# Antibody Fv variants against a DsrE/DsrF-like family protein

The target is a DsrE/DsrF-like family protein from Pseudomonadota.

Target sequence: MKKLLTTSVLAVALMSPMMVSASEAVDKVLITLTSSEQQTRGMAMVLGNMMQAKGAKVSVLLCDTAGDMALKGHTSEPLKPKDVTPEQLMQKLISGGAKVDVCALYLPNKGVGTDALLSGIGAAKPPVMAAALIDADTRVFNF

Starting Fv, numbered sequentially along each chain: VH: EVTLKESGPALVKPTQTLTLTCTFSGFSLGAVLVRVGWIRQPPGKALEWLANINAEDYKSYNPSLKNRLTISKDTSKNQVVLTMTNMDPVDTATYYCAREHDFKFDVWGQGTMVTVSS VL: DIQMTQSPSSLSASVGDRVTITCLASEDIYFFLAWYQQKPGKAPKLLIYAFSKLQSGVPSRFSGSGSGTDYTLTISSLQPEDFATYYCQQGYASPTTFGGGTKVEIK

Modelled complex:
Amino acid sequence: MKKLLTTSVLAVALMSPMMVSASEAVDKVLITLTSSEQQTRGMAMVLGNMMQAKGAKVSVLLCDTAGDMALKGHTSEPLKPKDVTPEQLMQKLISGGAKVDVCALYLPNKGVGTDALLSGIGAAKPPVMAAALIDADTRVFNF
Amino acid sequence: EVTLKESGPALVKPTQTLTLTCTFSGFSLGAVLVRVGWIRQPPGKALEWLANINAEDYKSYNPSLKNRLTISKDTSKNQVVLTMTNMDPVDTATYYCAREHDFKFDVWGQGTMVTVSS
Amino acid sequence: DIQMTQSPSSLSASVGDRVTITCLASEDIYFFLAWYQQKPGKAPKLLIYAFSKLQSGVPSRFSGSGSGTDYTLTISSLQPEDFATYYCQQGYASPTTFGGGTKVEIK
Repeated sequence: MKKLLTTSVLAVALMSPMMVSASEAVDKVLITLTSSEQQTRGMAMVLGNMMQAKGAKVSVLLCDTAGDMALKGHTSEPLKPKDVTPEQLMQKLISGGAKVDVCALYLPNKGVGTDALLSGIGAAKPPVMAAALIDADTRVFNF
Repeated sequence: EVTLKESGPALVKPTQTLTLTCTFSGFSLGAVLVRVGWIRQPPGKALEWLANINAEDYKSYNPSLKNRLTISKDTSKNQVVLTMTNMDPVDTATYYCAREHDFKFDVWGQGTMVTVSS
Repeated sequence: DIQMTQSPSSLSASVGDRVTITCLASEDIYFFLAWYQQKPGKAPKLLIYAFSKLQSGVPSRFSGSGSGTDYTLTISSLQPEDFATYYCQQGYASPTTFGGGTKVEIK
């Protein structure tokens, strides 16, 4: 019979700490979204919702033309297979507690104020975003 | 309390156009991932989805019904209207309106029976 | 379109029995599966969504499981009020589609 007792016990113990940290393995996520592409925006929101469903605390930063997703009255074409827009998926993510902000440069260069943004969406301050980007407990995904 | 109620004729003749109105209350079409949809059920048969509409006026239709369907809304009256052209006896069914939330139907109207016969 | 095939089409069981109903999708639906209960002359009632999550007010004897194309509704201890027809629905792809139904009769 193999050395399963010793190796298995040691492997289980080593794997157990890694698996026990699973409640913290997807602790905080920051999604940065700059793309103008409909499928990229859609997929970023799909993954954001999926990570939130797995227990992650999700934040989203919308920069450049992707900031348009945060505007009142903004619409876009639905994506197959669900006939759903990235904006609708973003609203689901917000309703689940995600913090969504536009980048600090967005509003002044768009020429609008915060009253143009959907309810629950704000403008990020550069020092706050820099802190989030370097936070050791936050995973950052750029789209 | 979320409610939906179907209204329209109980009897139509073949080739006529069916118009059904869904009056809803207790929710907004503008809520997150909310649509109002129509589903029918022939007597003793399975459920068949027909169409839905959301607050932005995005509309989807069951492709098998060959553009016989038109869906519209009046948000000021909390109403959704389904029109189905060229009715046939095989279209005899109970017609339901339902709230679709996050891709499932969580609240249903009581249904209205529509009979198509000459 | 995604075809949903339920089995069995009908079954008879006694109060207290464990009942399982299966739903097979013609392609992967990625857990976008709901279950409905319908009693004669009534509208369907949502029981389970996202394949395994109980709708508010649904008794805990109802449970859902599955993955990919294969999904199951389980009633752990059948009660007299559970005789009804049960339908599955995929919410993954438009047009959303329903299974053919499973009629559960109490012996």

Every structure and effect on binding here is computed by a predictive model, not measured.

## Trial 1

Light-chain G91Y replaces a CDR-L3 glycine whose backbone hydrogen-bonds to target Lys82. The calculation strongly disfavors the swap, so the starting Fv remains the working design. The variant cannot be placed reliably on the target, possibly because there is no room for a ring so near the lysine.

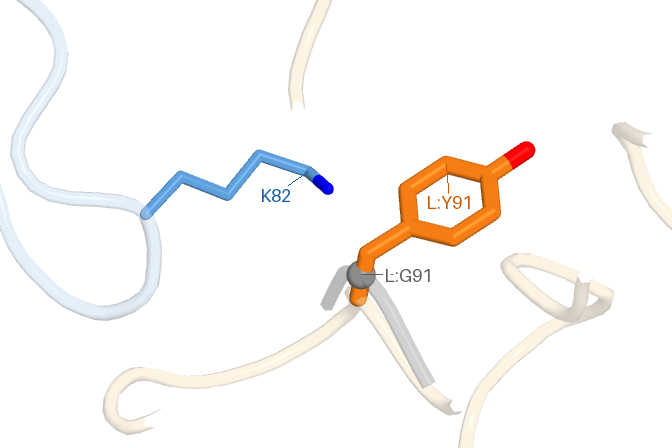
Light-chain G91Y overlaid on the earlier pose beside target Lys82, with the old residue gray, the new one orange and the target blue. These views use one predicted model apiece and draw its polar contacts as dashes; the description keeps to bonds found in a majority of the models.

## Trial 2

Heavy-chain D102Y and F103Y alter CDR-H3, where Asp102 forms a salt bridge with target Lys92 and Phe103 rests against target Lys82 and Val84. The pair ranks far lower than the working design. No dependable complex emerges. Lost charge and added bulk are both plausible causes.

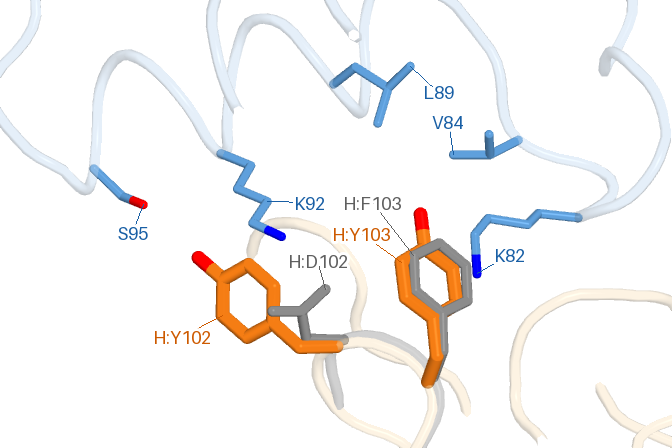
Heavy-chain D102Y and F103Y overlaid on the earlier pose, near target Lys82, Val84 and Lys92.

## Trial 3

Heavy-chain N54D changes a CDR-H2 residue that grazes target Gln88, while light-chain Y92K removes a CDR-L3 ring lying against target Pro81. Together they are predicted to impair binding severely. The binding geometry becomes uncertain. Aromatic rings pair well with proline, so losing the tyrosine may be the cost, though this trial cannot separate the swaps.

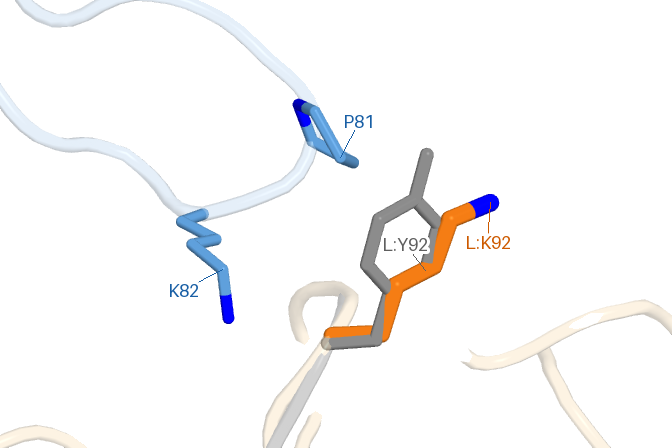
Light-chain Y92K superimposed on the earlier pose, with target Pro81 and Lys82.

## Trial 4

Heavy-chain V32T and N54Y replace the CDR-H1 valine touching target Gln91 and Lys92 and the asparagine skimming target Gln88. This variant underperforms badly in silico. With no trustworthy placement to inspect, either threonine's polarity at a packing site or tyrosine's size could be responsible.

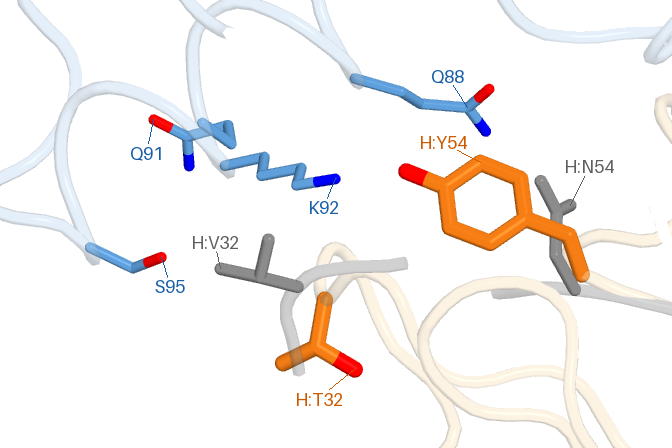
Heavy-chain V32T and N54Y overlaid on the earlier pose, near target Gln88, Gln91 and Lys92.

## Trial 5

Heavy-chain D102Y now comes alone, replacing the aspartate that lies against target Lys92 and pairs with its charge. It ranks far lower. The model finds no convincing pose, so this swap is enough to produce the kind of loss seen in trial 2. The lysine probably needs a compact, acidic partner.

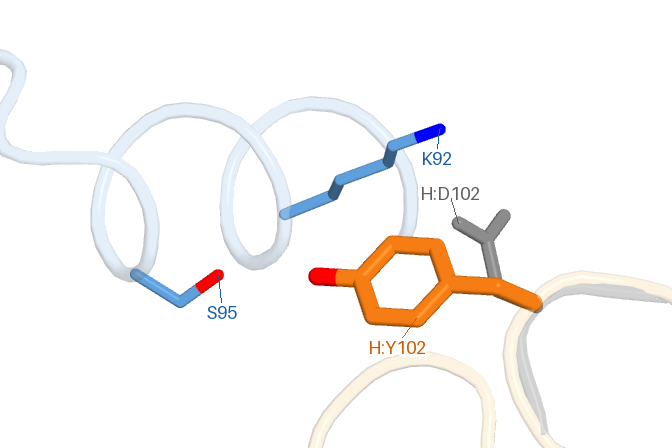
Heavy-chain D102Y superimposed on the earlier pose, with target Lys92 and Ser95.

## Trial 6

Light-chain F32E and S94N come together. Phe32 in CDR-L1 leans on target Lys82, and Ser94 in CDR-L3 hydrogen-bonds to target Asp83 and, backbone to backbone, to target Pro81. The pair is favored by the calculation, and both swaps enter the working design.

Light-chain Glu32 keeps the lysine contact and adds a salt bridge, while Asn94 preserves both of serine's bonds. Heavy-chain Tyr58 also gains contact with target Thr85. The new charge pair is the likeliest explanation, although neither swap is tested alone.

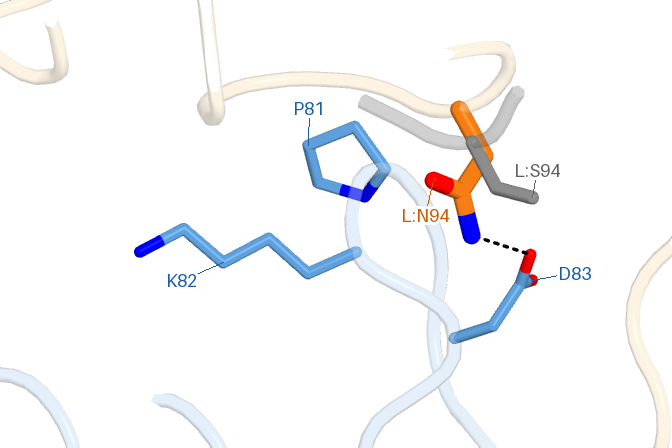
Light-chain S94N beside target Pro81, Lys82 and Asp83.

## Trial 7

Heavy-chain V32A shortens the valine against target Gln91 and Lys92, and light-chain N94S reverts the asparagine bonded to target Pro81 and Asp83. The result ranks lower. Light-chain Ser94 retains both bonds and nestles against the aspartate, but heavy-chain Ala32 reaches only target Gln91. Losing contact with target Lys92 may account for the drop.

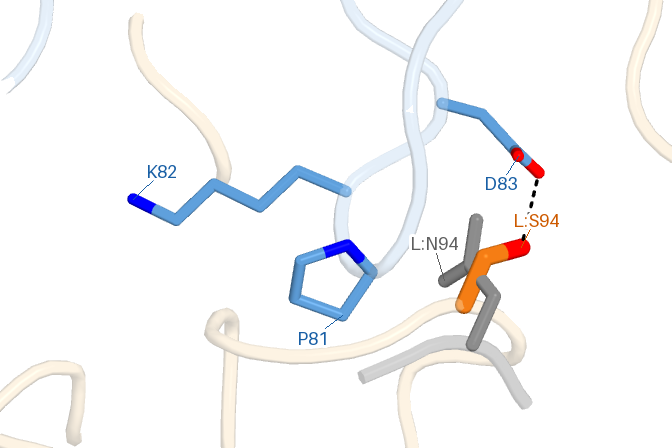
Light-chain N94S with target Pro81, Lys82 and Asp83.

## Trial 8

Heavy-chain V32M lengthens the side chain next to target Gln91 and Lys92, while light-chain Y92F takes the hydroxyl off the ring on target Pro81. The swaps are predicted to impair binding. Light-chain Phe92 still meets the proline, whereas heavy-chain Met32, like alanine, loses target Lys92. Valine's short, branched shape may fit best, though the missing hydroxyl could also matter.

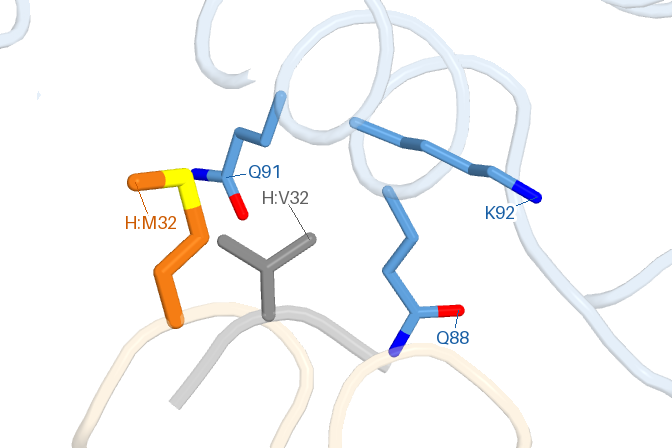
Heavy-chain V32M near target Gln88, Gln91 and Lys92.

## Trial 9

Heavy-chain Y58H replaces a CDR-H2 tyrosine that, in the working design, hydrogen-bonds to the backbone of target Ser76 and contacts target Pro78, Thr85 and Gln88. The variant outperforms in silico and becomes the working design.

Heavy-chain His58 keeps only the proline contact, and heavy-chain Glu56 now touches target Thr75. A smaller ring may let the loop settle differently, but the contacts do not clearly explain the gain.

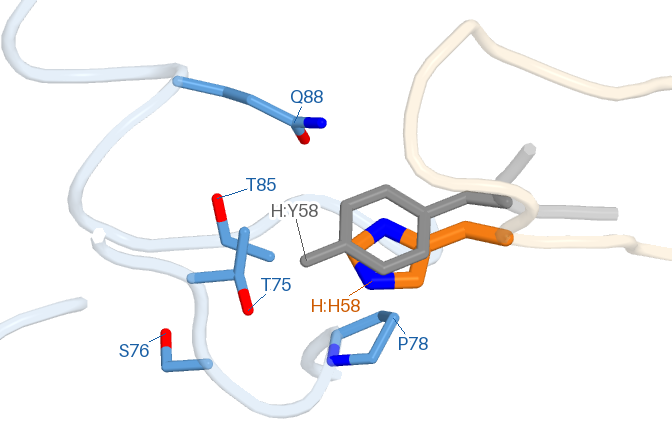
Heavy-chain Y58H among target Thr75, Ser76, Pro78, Thr85 and Gln88.

## Trial 10

Heavy-chain S60D and F103I replace the CDR-H2 serine hydrogen-bonded to target Asp83 and the ring against target Lys82 and Val84. The calculation heavily disfavors the combination. It yields no reliable arrangement of the complex. Heavy-chain Asp60 may repel the target aspartate, and isoleucine may be a poor substitute for a flat ring.

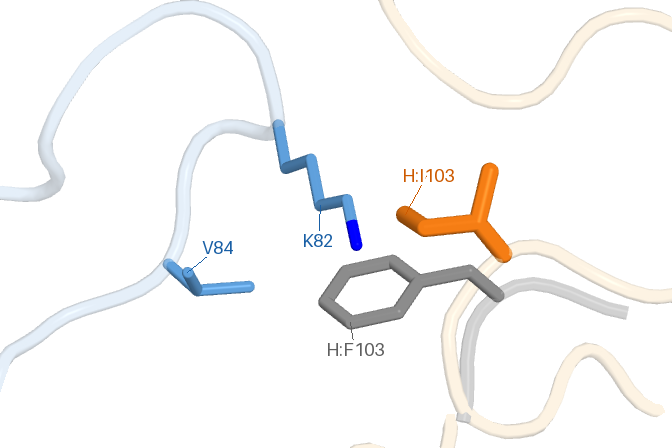
Heavy-chain F103I beside target Lys82 and Val84.

## Trial 11

Heavy-chain N54D returns, this time with light-chain F31G. The asparagine only brushes target Gln88, and the CDR-L1 phenylalanine has no lasting target contact. The pair is predicted to improve binding, and both swaps are carried forward.

Heavy-chain Asp54 and Arg35 now both hydrogen-bond to target Gln88, and heavy-chain His58 bonds to the backbone of target Ser76. The carboxylate may organize this polar network, though the glycine could contribute indirectly. In hindsight, light-chain Y92K looks the likelier problem in trial 3.

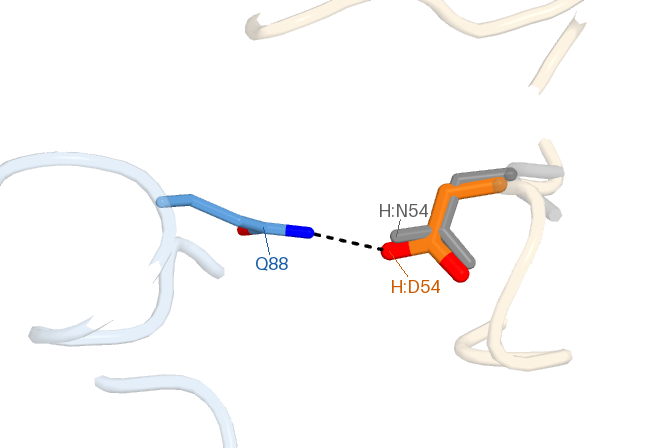
Heavy-chain N54D next to target Gln88.

## Trial 12

Heavy-chain R35A removes the CDR-H1 arginine bonded to target Gln88 and the backbone of target Asp83. Alongside it, heavy-chain H58I replaces the histidine engaging target Ser76 and Pro78. The variant ranks far lower. Its position on the target is unresolved, plausibly because neither new side chain can form hydrogen bonds.

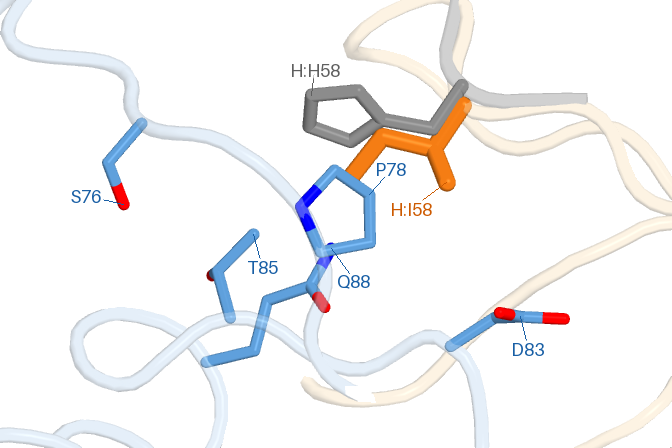
Heavy-chain H58I overlaid on the earlier pose, near target Ser76, Pro78, Asp83 and Gln88.

## Trial 13

Heavy-chain R35F and F103E change the arginine spanning target Asp83 and Gln88 and the phenylalanine covering target Lys82 and Val84. In silico, the pair underperforms by a wide margin.

Heavy-chain Phe35 makes only glancing contacts, and Glu103 keeps target Lys82 but loses target Val84. That lysine gains a salt bridge to heavy-chain Glu100 and hydrogen bonds to light-chain Asn94, while losing its bridge to light-chain Glu32. These new partnerships apparently cannot make up for the lost bonds and nonpolar packing.

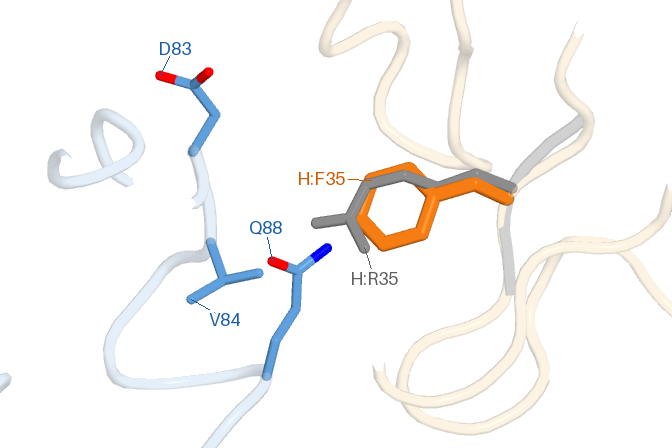
Heavy-chain R35F with target Asp83, Val84 and Gln88.

## Trial 14

Heavy-chain R35S alone replaces the arginine that bonds to target Gln88 and the target Asp83 backbone. The swap is predicted to impair binding greatly. Heavy-chain Ser35 makes no sustained target contact, and heavy-chain Ser60 also loses its bond to target Asp83. Arginine's reach and hydrogen-bond donors seem to hold this region together, and alanine and phenylalanine lack that combination too.

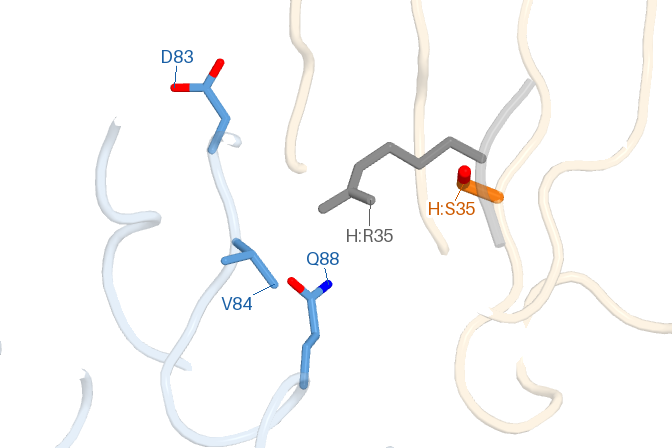
Heavy-chain R35S near target Asp83, Val84 and Gln88.

## Trial 15

Heavy-chain E56V and F103Y alter the CDR-H2 glutamate touching target Thr75 and the ring against target Lys82 and Val84. The calculation disfavors them.

Heavy-chain Val56 still meets the threonine. Heavy-chain Tyr103 contacts target Lys82 and bonds to its backbone, and the light-chain Gly91 backbone gains a bond to the same lysine. Contact with target Val84 disappears, however, suggesting that the added bonds do not repay the lost packing. Removing the glutamate's charge may also contribute.

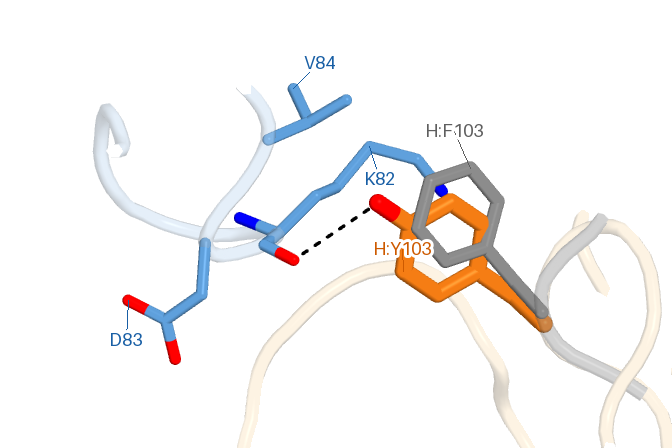
Heavy-chain F103Y beside target Lys82, Asp83 and Val84.

## Trial 16

Heavy-chain L33P replaces a CDR-H1 leucine lying against target Gln88 and Lys92, and light-chain N94S changes the asparagine bonded to target Pro81 and Asp83. This design ranks much lower.

Light-chain Ser94 keeps both bonds and adds contact with target Lys82 and Asp83. On the heavy chain, Pro33 retains only target Lys92, Val32 loses that lysine, and Arg35 loses both its hydrogen bonds. Proline's constrained backbone probably distorts CDR-H1, although its effect is not isolated.

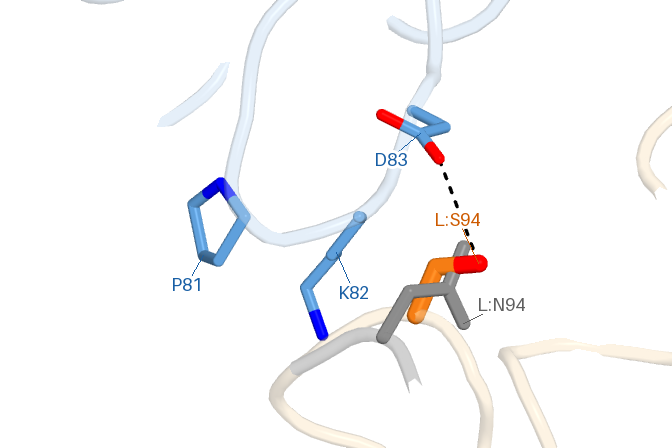
Light-chain N94S alongside target Pro81, Lys82 and Asp83.

## Trial 17

Heavy-chain S60K and F103W enlarge the serine bonded to target Asp83 and the ring on target Lys82 and Val84. The pair is strongly disfavored by the calculation.

Heavy-chain Lys60 forms a salt bridge with the aspartate, and Trp103 keeps both ring contacts while bonding to the target Lys82 backbone. Yet heavy-chain Leu33 and Arg35 lose their interactions with target Gln88, and heavy-chain Asp102 no longer packs against target Lys92. The larger side chains may gain local contacts by pushing the rest of the interface out of alignment.

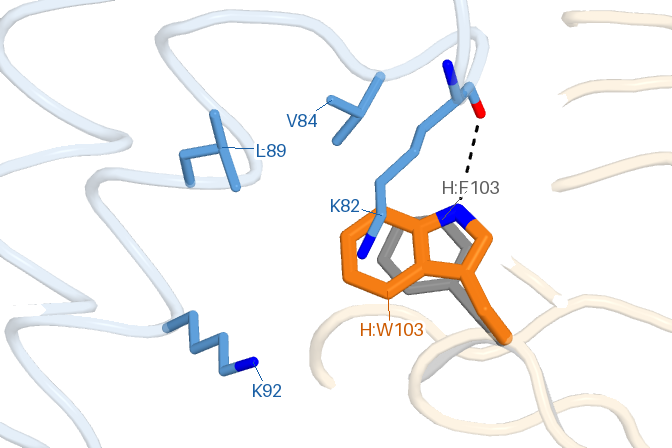
Heavy-chain F103W among target Lys82, Val84, Leu89 and Lys92.

## Final design

The best variant is the working design from trial 11, carrying heavy-chain N54D and Y58H with light-chain F31G, F32E and S94N. It ranks far higher than the start, and its interface is predicted with confidence.

Final sequence: VH: EVTLKESGPALVKPTQTLTLTCTFSGFSLGAVLVRVGWIRQPPGKALEWLANIDAEDHKSYNPSLKNRLTISKDTSKNQVVLTMTNMDPVDTATYYCAREHDFKFDVWGQGTMVTVSS VL: DIQMTQSPSSLSASVGDRVTITCLASEDIYGELAWYQQKPGKAPKLLIYAFSKLQSGVPSRFSGSGSGTDYTLTISSLQPEDFATYYCQQGYANPTTFGGGTKVEIK

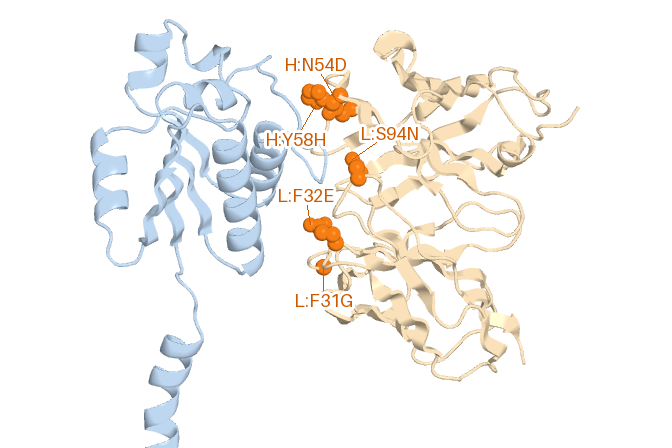
The whole final complex, with the target pale blue, the binder pale orange and side chains that differ from the start as orange spheres.

## What this target wants

The predictions favor acidic partners for the target's interface lysines: light-chain Glu32 for loop residue Lys82, and heavy-chain Asp102 for helical Lys92. They also favor a hydrogen-bond network built around heavy-chain Arg35, which links target Gln88 and the target Asp83 backbone. Heavy-chain Asp54 shares the glutamine, while small, neutral polar residues, heavy-chain Ser60 and light-chain Asn94, meet the aspartate.

Around this core, the preferred packing comes from heavy-chain Val32 and Leu33 on the target helix, heavy-chain Phe103 on target Lys82 and Val84, and rings on the target prolines: heavy-chain His58 on Pro78 and light-chain Tyr92 on Pro81.

Single swaps argue against giving up heavy-chain Arg35 or Asp102, or placing a large ring at light-chain 91. Paired swaps caution, less directly, against proline at heavy-chain 33, charge at heavy-chain 60, lysine at light-chain 92, and replacing heavy-chain Val32 or Phe103. Extra polar contacts are not expected to help when they come at the expense of this network and its packing.